Researcher: A glutamine flanked by leucines and lysines sits in the middle of a helical site on YhjD, from Bacillaceae. That is our target, and the starting design is a 91-residue minibinder.

Target sequence: MTRIPSDLRDAIEMSIYLPMTISIFSRDLLIIEKSPFKLQQPYLNLVEESLKLAQKDLAAVRRELKKNSIKVSEVKRDEAFTMYSFIFRGYEEQHNYFNPRIRNKVCELMEEYLFKAVKA

Starting binder sequence: NPRTPEQQELDEELYEELIEVMKKSPSPEAREAARQAWKVVIRMVDGGGSPETVRARKRRLLRLLGEIRSKDPGASPRLARLVDEFVESVQ

How do they meet?

Modeller: The structures and outcomes here are all computed, and however plausible, none is a measurement. On binder helix 1, Y15 lies against that glutamine, target Q55, while I19 and M22 rest on target K52. Binder E9, E12 and E16 form salt bridges with target K66, R62 and R63, respectively. On helix 2, W38 also meets target Q55, R35 pairs with target E48, and K39 and R43 pair with target E33. Each trial is compared with the best design so far, the reference.

Researcher: What does Y15->K do?

Modeller: Predicted binding is far weaker. The tyrosine lies against target Q55, whereas the lysine variant cannot be placed reliably. A flexible, charged chain is probably a poor substitute for a broad ring, especially beside a target helix already rich in positive charge.

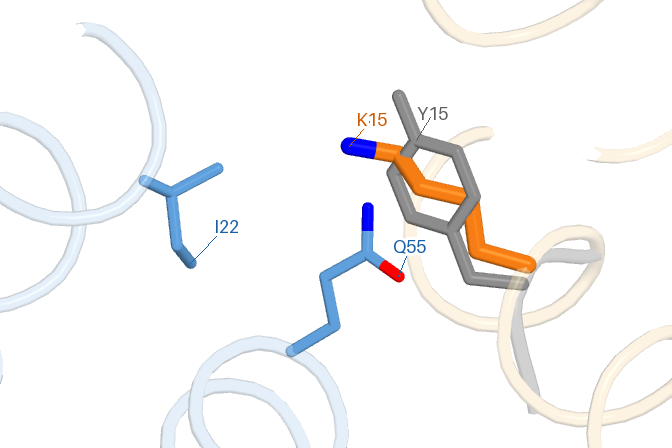
Binder Y15->K is overlaid on the reference pose near target I22 and Q55, with the old side chain gray, the new one orange and target residues blue. In every panel, a dashed line is a polar contact in that particular model; the text follows the consensus of the predictions, so the two can differ.

Researcher: And W38->Q, on helix 2?

Modeller: The calculation strongly disfavors it. Tryptophan spreads across target E48, L51, K52 and Q55 and makes a hydrogen bond to Q55. With glutamine, no dependable arrangement emerges. Glutamine can form hydrogen bonds too, but presumably cannot cover the leucine and the carbon stretches of its polar neighbors.

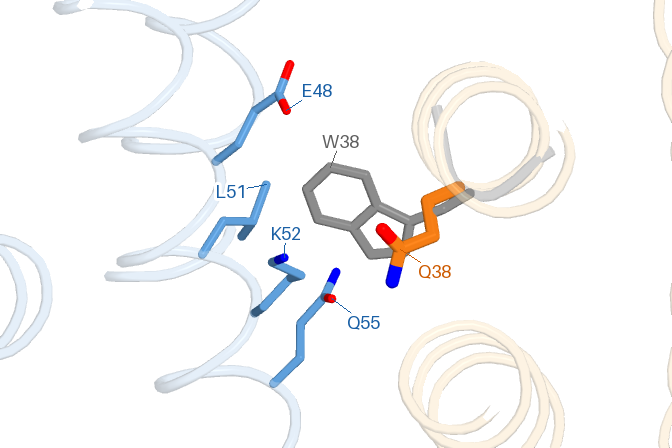
Binder W38->Q is laid onto the reference pose beside target E48, L51, K52 and Q55.

Researcher: How does I19->S fare?

Modeller: It comes out far behind in the prediction. Isoleucine rests against target K52 and K56, whose long stems offer a nonpolar surface beneath their charged tips. The serine variant's placement is uncertain, but serine is likely too small and polar to use that surface.

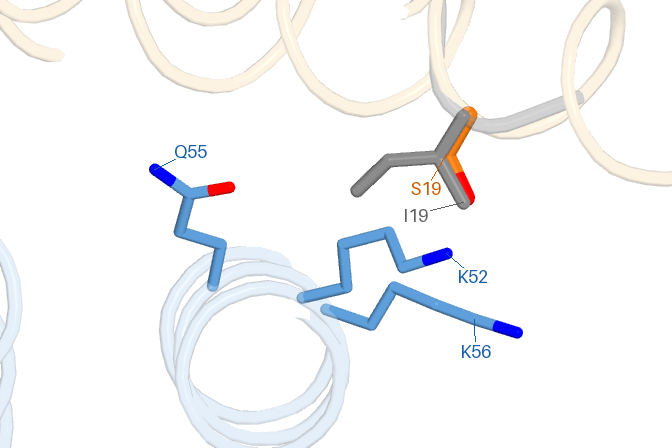
Binder I19->S is superimposed on the reference pose with target K52, Q55 and K56.

Researcher: What about E16->D together with R35->Q?

Modeller: The pair is predicted to be very harmful. In the reference, binder E16 touches target A59 and pairs with R63, while binder R35 pairs with target E48. Shortening the acid and neutralizing the base could weaken both bridges, but there is no trustworthy structure of the variant, and neither edit can be blamed alone.

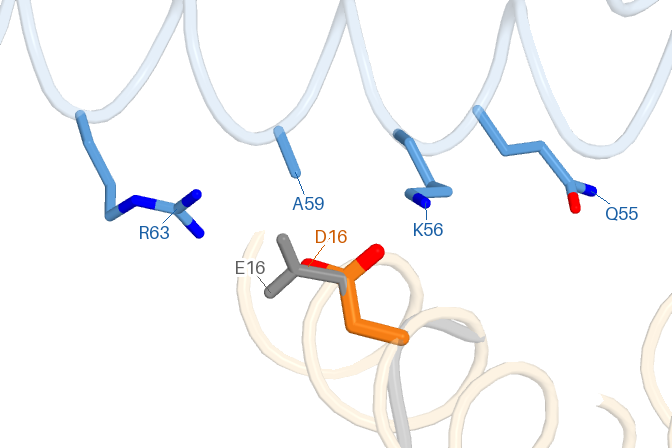
Binder E16->D is overlaid on the reference pose near target Q55, K56, A59 and R63.

Researcher: What happens with I19->D?

Modeller: Predicted binding is much weaker, so the starting design remains the reference. An acid might seem suited to target K52 and K56, yet the variant finds no convincing position on the target. I infer that covering the lysine stems, as isoleucine does, matters more here than matching their charge.

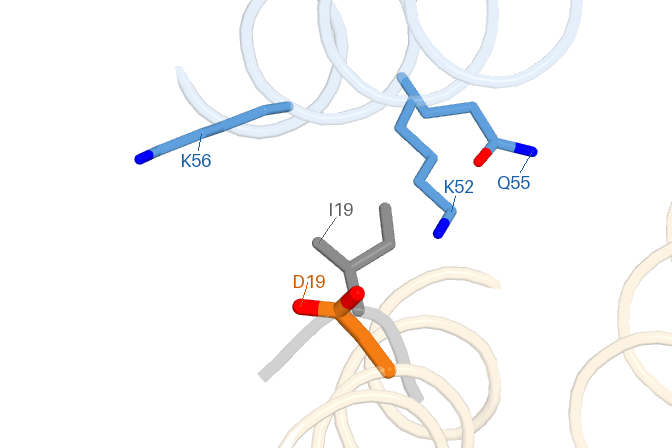
Binder I19->D is shown with target K52, Q55 and K56.

Researcher: How about D46->L, further along helix 2?

Modeller: It is predicted to be helpful, and the variant becomes the reference. Aspartate has no lasting contact with the target, while leucine settles against target S26, R27 and L30. Binder I42 also gains a contact with target S26. The nonpolar side chain seems to extend the interface along this second target helix.

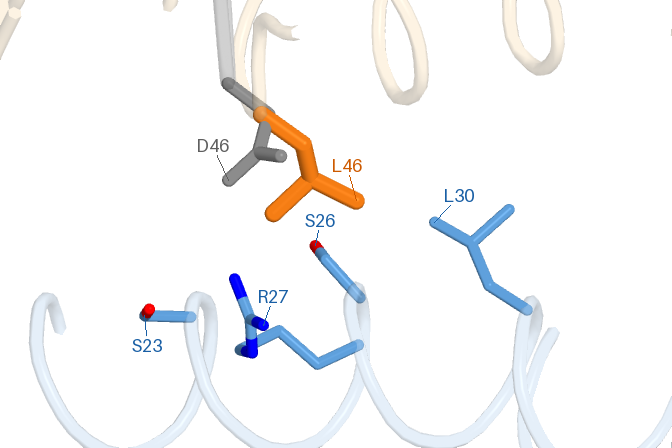
Binder D46->L appears beside target S23, S26, R27 and L30.

Researcher: With that leucine carried forward, what does E16->H do?

Modeller: It comes out behind in the prediction. Glutamate forms a salt bridge with target R63, and histidine keeps no steady hold on any target residue. The likely cost is giving up a charge pair with nothing in exchange.

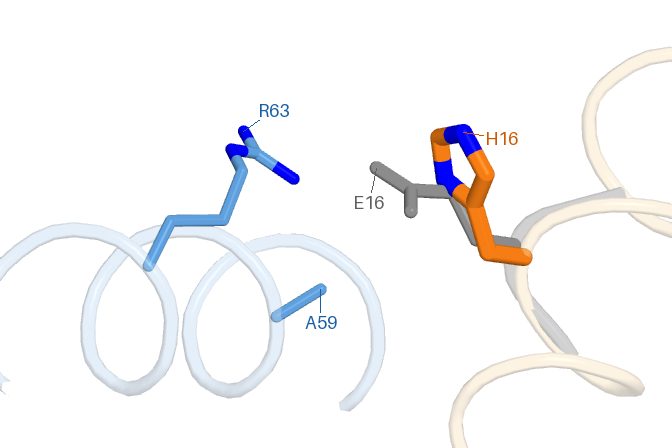
Binder E16->H is drawn with target A59 and R63.

Researcher: And I19->F?

Modeller: The calculation heavily disfavors it. Phenylalanine keeps isoleucine's contacts with target K52 and K56 and adds Q55. Binder K39 gains a bridge to target E48, but binder M22 leaves target K52 and binder I42 leaves target S26. The ring may be bulky enough to shift the helices. Together with serine and aspartate, it suggests that this position needs moderate size as well as nonpolar character.

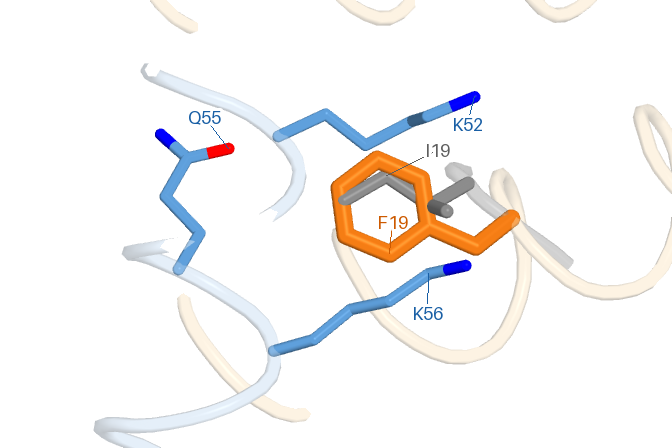
Binder I19->F is shown among target K52, Q55 and K56.

Researcher: What comes of combining E12->Y with W38->Q?

Modeller: Predicted binding is far weaker. The edits remove binder E12, which touches target L58 and pairs with R62, along with the tryptophan over target L51 and Q55. The resulting complex is too uncertain to interpret. Since W38->Q is very harmful alone in the earlier prediction, this trial says little about tyrosine at position 12.

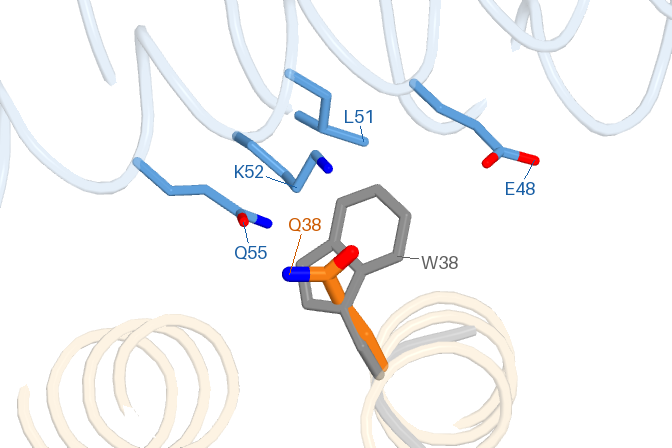
Binder W38->Q is superimposed on the reference pose near target E48, L51, K52 and Q55.

Researcher: What about E12->D?

Modeller: It comes out far ahead in the prediction and joins D46->L in the reference. Aspartate keeps the salt bridge to target R62, but sits against target A59 where glutamate lies along L58 and R62. Binder Q8 now touches target R62 too. The shorter acid may let helix 1 seat more snugly, although such modest contact changes do not fully explain so large a gain.

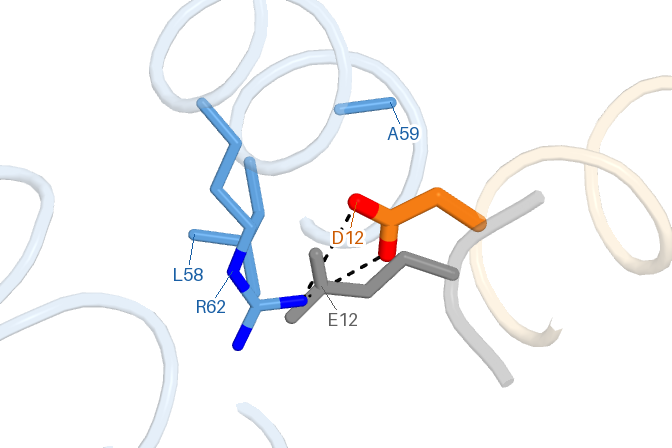
Binder E12->D appears with target L58, A59 and R62.

Researcher: How does W38->F compare?

Modeller: It is predicted to be very harmful. Phenylalanine still meets target L51, K52 and Q55, but loses the E48 contact and the hydrogen bond to Q55. Binder D12 now bonds to target Q55 and binder K39 to target E48, while binder E16 and L46 lose target A59 and S26, respectively. An aromatic ring alone seems insufficient, and tryptophan's breadth and ring NH may both matter.

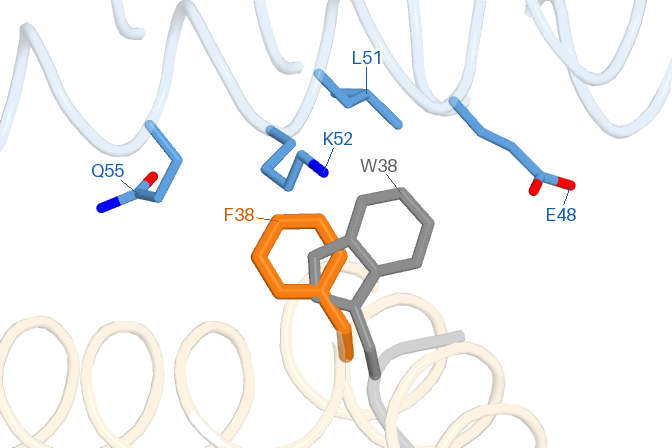
Binder W38->F is drawn against target E48, L51, K52 and Q55.

Researcher: And L46->A?

Modeller: Predicted binding becomes much weaker. In this reference, leucine touches target S26 and R27, whereas alanine touches S26 and L30. On helix 1, binder Q8, E9 and D12 lose their respective contacts with target R62, K66 and A59, while binder K39 and R43 gain bridges to target E48. Removing bulk at one end may tilt the whole binder.

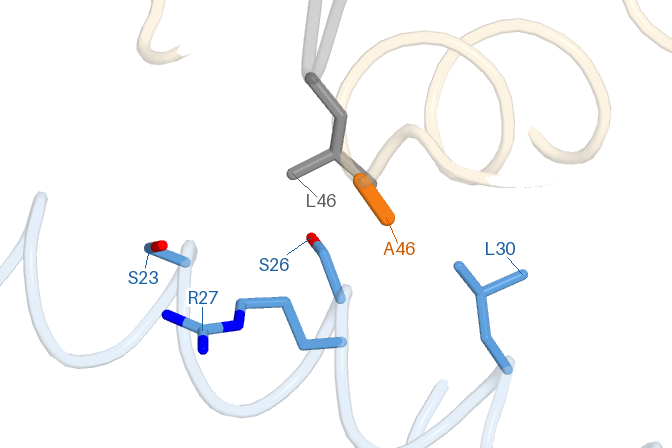
Binder L46->A is shown near target S23, S26, R27 and L30.

Researcher: What do E16->L and K23->D do together?

Modeller: The calculation favors them, and both enter the reference. Binder L16 gives up the bridge to target R63 but keeps A59 and adds K56. Binder K23 sits near the like charge of target K56, whereas D23 forms a salt bridge with target K52. Added nonpolar contact and a switch from repulsion to attraction are both plausible benefits, but this trial cannot separate them.

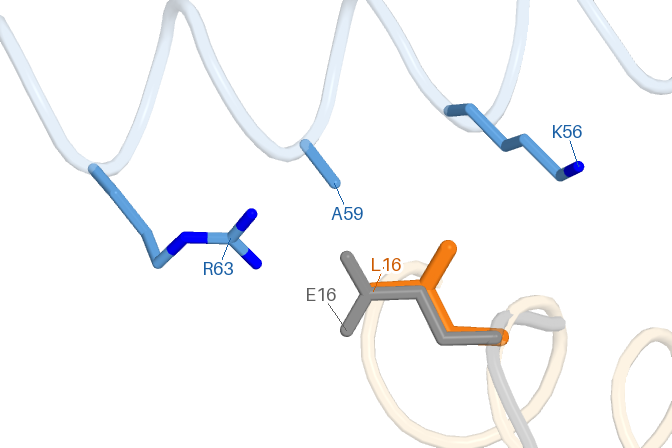
Binder E16->L appears beside target K56, A59 and R63.

Researcher: What is the outcome for L46->Y?

Modeller: It comes out behind in the prediction. Tyrosine retains leucine's contacts with target S26 and R27 and reaches S23, but binder Q8, E9 and D12 lose the same contacts as with alanine. A larger and a smaller residue both disturb the distant end, which suggests that leucine's size suits the seating of both helices.

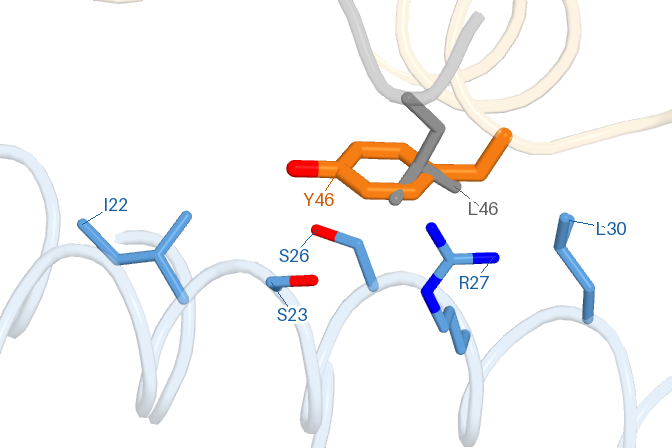
Binder L46->Y is drawn with target I22, S23, S26, R27 and L30.

Researcher: How about E9->Y with W38->S?

Modeller: Predicted binding is weaker. Binder Y9 trades the salt bridge with target K66 for contact along R62 and K66, while binder S38 retains none of tryptophan's interactions. Binder M22 loses target K52, and binder I42 and L46 lose target S26. The other edits at position 38 make serine the likelier cause, but neither edit is isolated here.

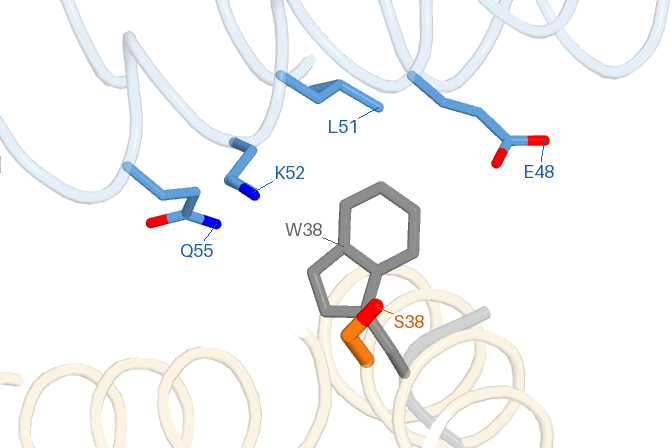
Binder W38->S is shown facing target E48, L51, K52 and Q55.

Researcher: And Y15->F with K39->R?

Modeller: The pair is predicted to be harmless, with no clear gain, so the reference stands. Phenylalanine lies against target Q55 as tyrosine does. Arginine keeps lysine's bridge to target E33, adds one to E48 and touches L29. The tyrosine hydroxyl appears dispensable, though the edits could be offsetting each other.

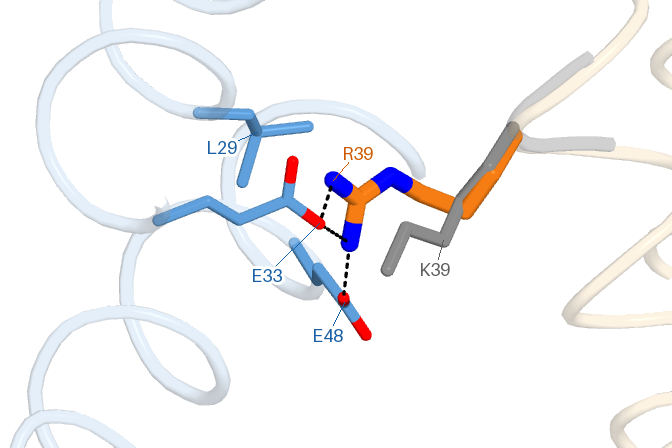
Binder K39->R appears with target L29, E33 and E48.

Researcher: What does Y15->Q do?

Modeller: It is strongly disfavored by the calculation. Glutamine still touches target Q55 and even adds a hydrogen bond to it, yet binder Q8, E9 and D12 lose target R62, K66 and A59. Alongside the lysine and phenylalanine variants, this suggests that a flat ring at position 15 helps hold helix 1 in place.

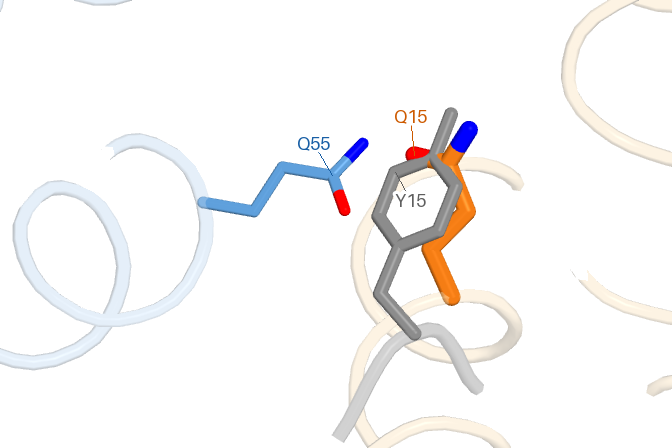
Binder Y15->Q is drawn beside target Q55.

Researcher: And Q8->E, early in helix 1?

Modeller: It comes out about level in the prediction and is not kept. Glutamate preserves glutamine's contact with target R62 and adds a salt bridge. That arginine already pairs with binder D12, so another acid may have little to add.

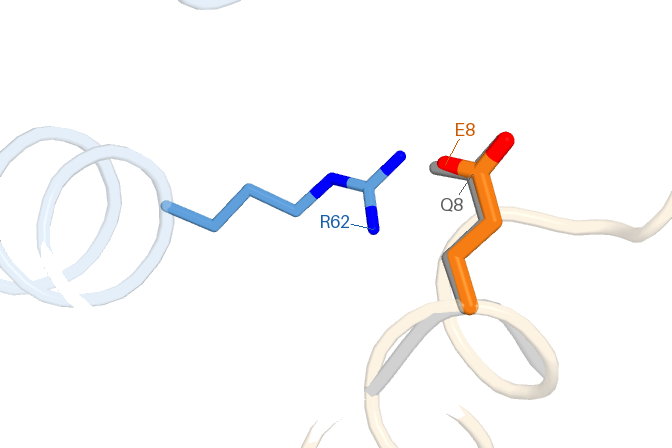
Binder Q8->E is shown next to target R62.

Researcher: Which design is best overall?

Modeller: The one carrying E12->D, E16->L, K23->D and D46->L. Its predicted binding is far stronger than the starting design's, and its interface is modelled with confidence.

Final binder sequence: NPRTPEQQELDDELYLELIEVMDKSPSPEAREAARQAWKVVIRMVLGGGSPETVRARKRRLLRLLGEIRSKDPGASPRLARLVDEFVESVQ

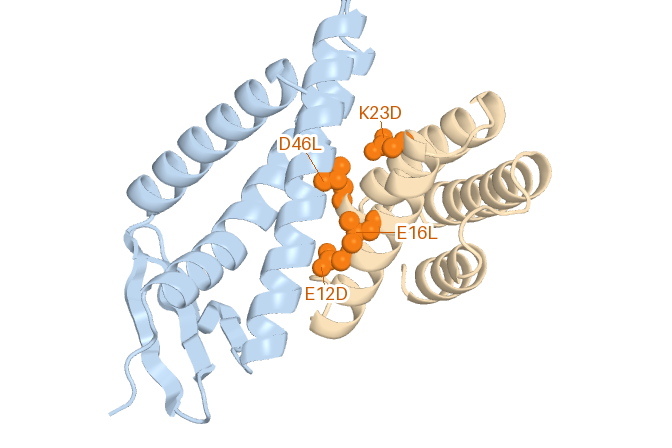
The whole final complex shows the target in pale blue and the binder in pale orange, with side chains that differ from the start as orange spheres.

Researcher: So what does this target want from a binder?

Modeller: The predictions favor a closely fitted core: tryptophan at binder position 38 over target E48, L51, K52 and Q55, an aromatic ring at 15 against target Q55, isoleucine at 19 on target K52, and leucine at 46 against target S26 and R27.

Around that core they favor complementary charge, especially the short aspartate at 12 for target R62. Leucine at 16 and aspartate at 23 are favored as a pair. The best design also keeps binder E9, R35 and K39 opposite target K66, E48 and E33.

They argue against replacing the tryptophan, removing the ring at 15, putting polar or bulky residues at 19, and shrinking or enlarging the leucine at 46. An extra salt bridge or hydrogen bond does not ensure stronger predicted binding, particularly when contacts elsewhere are lost with it.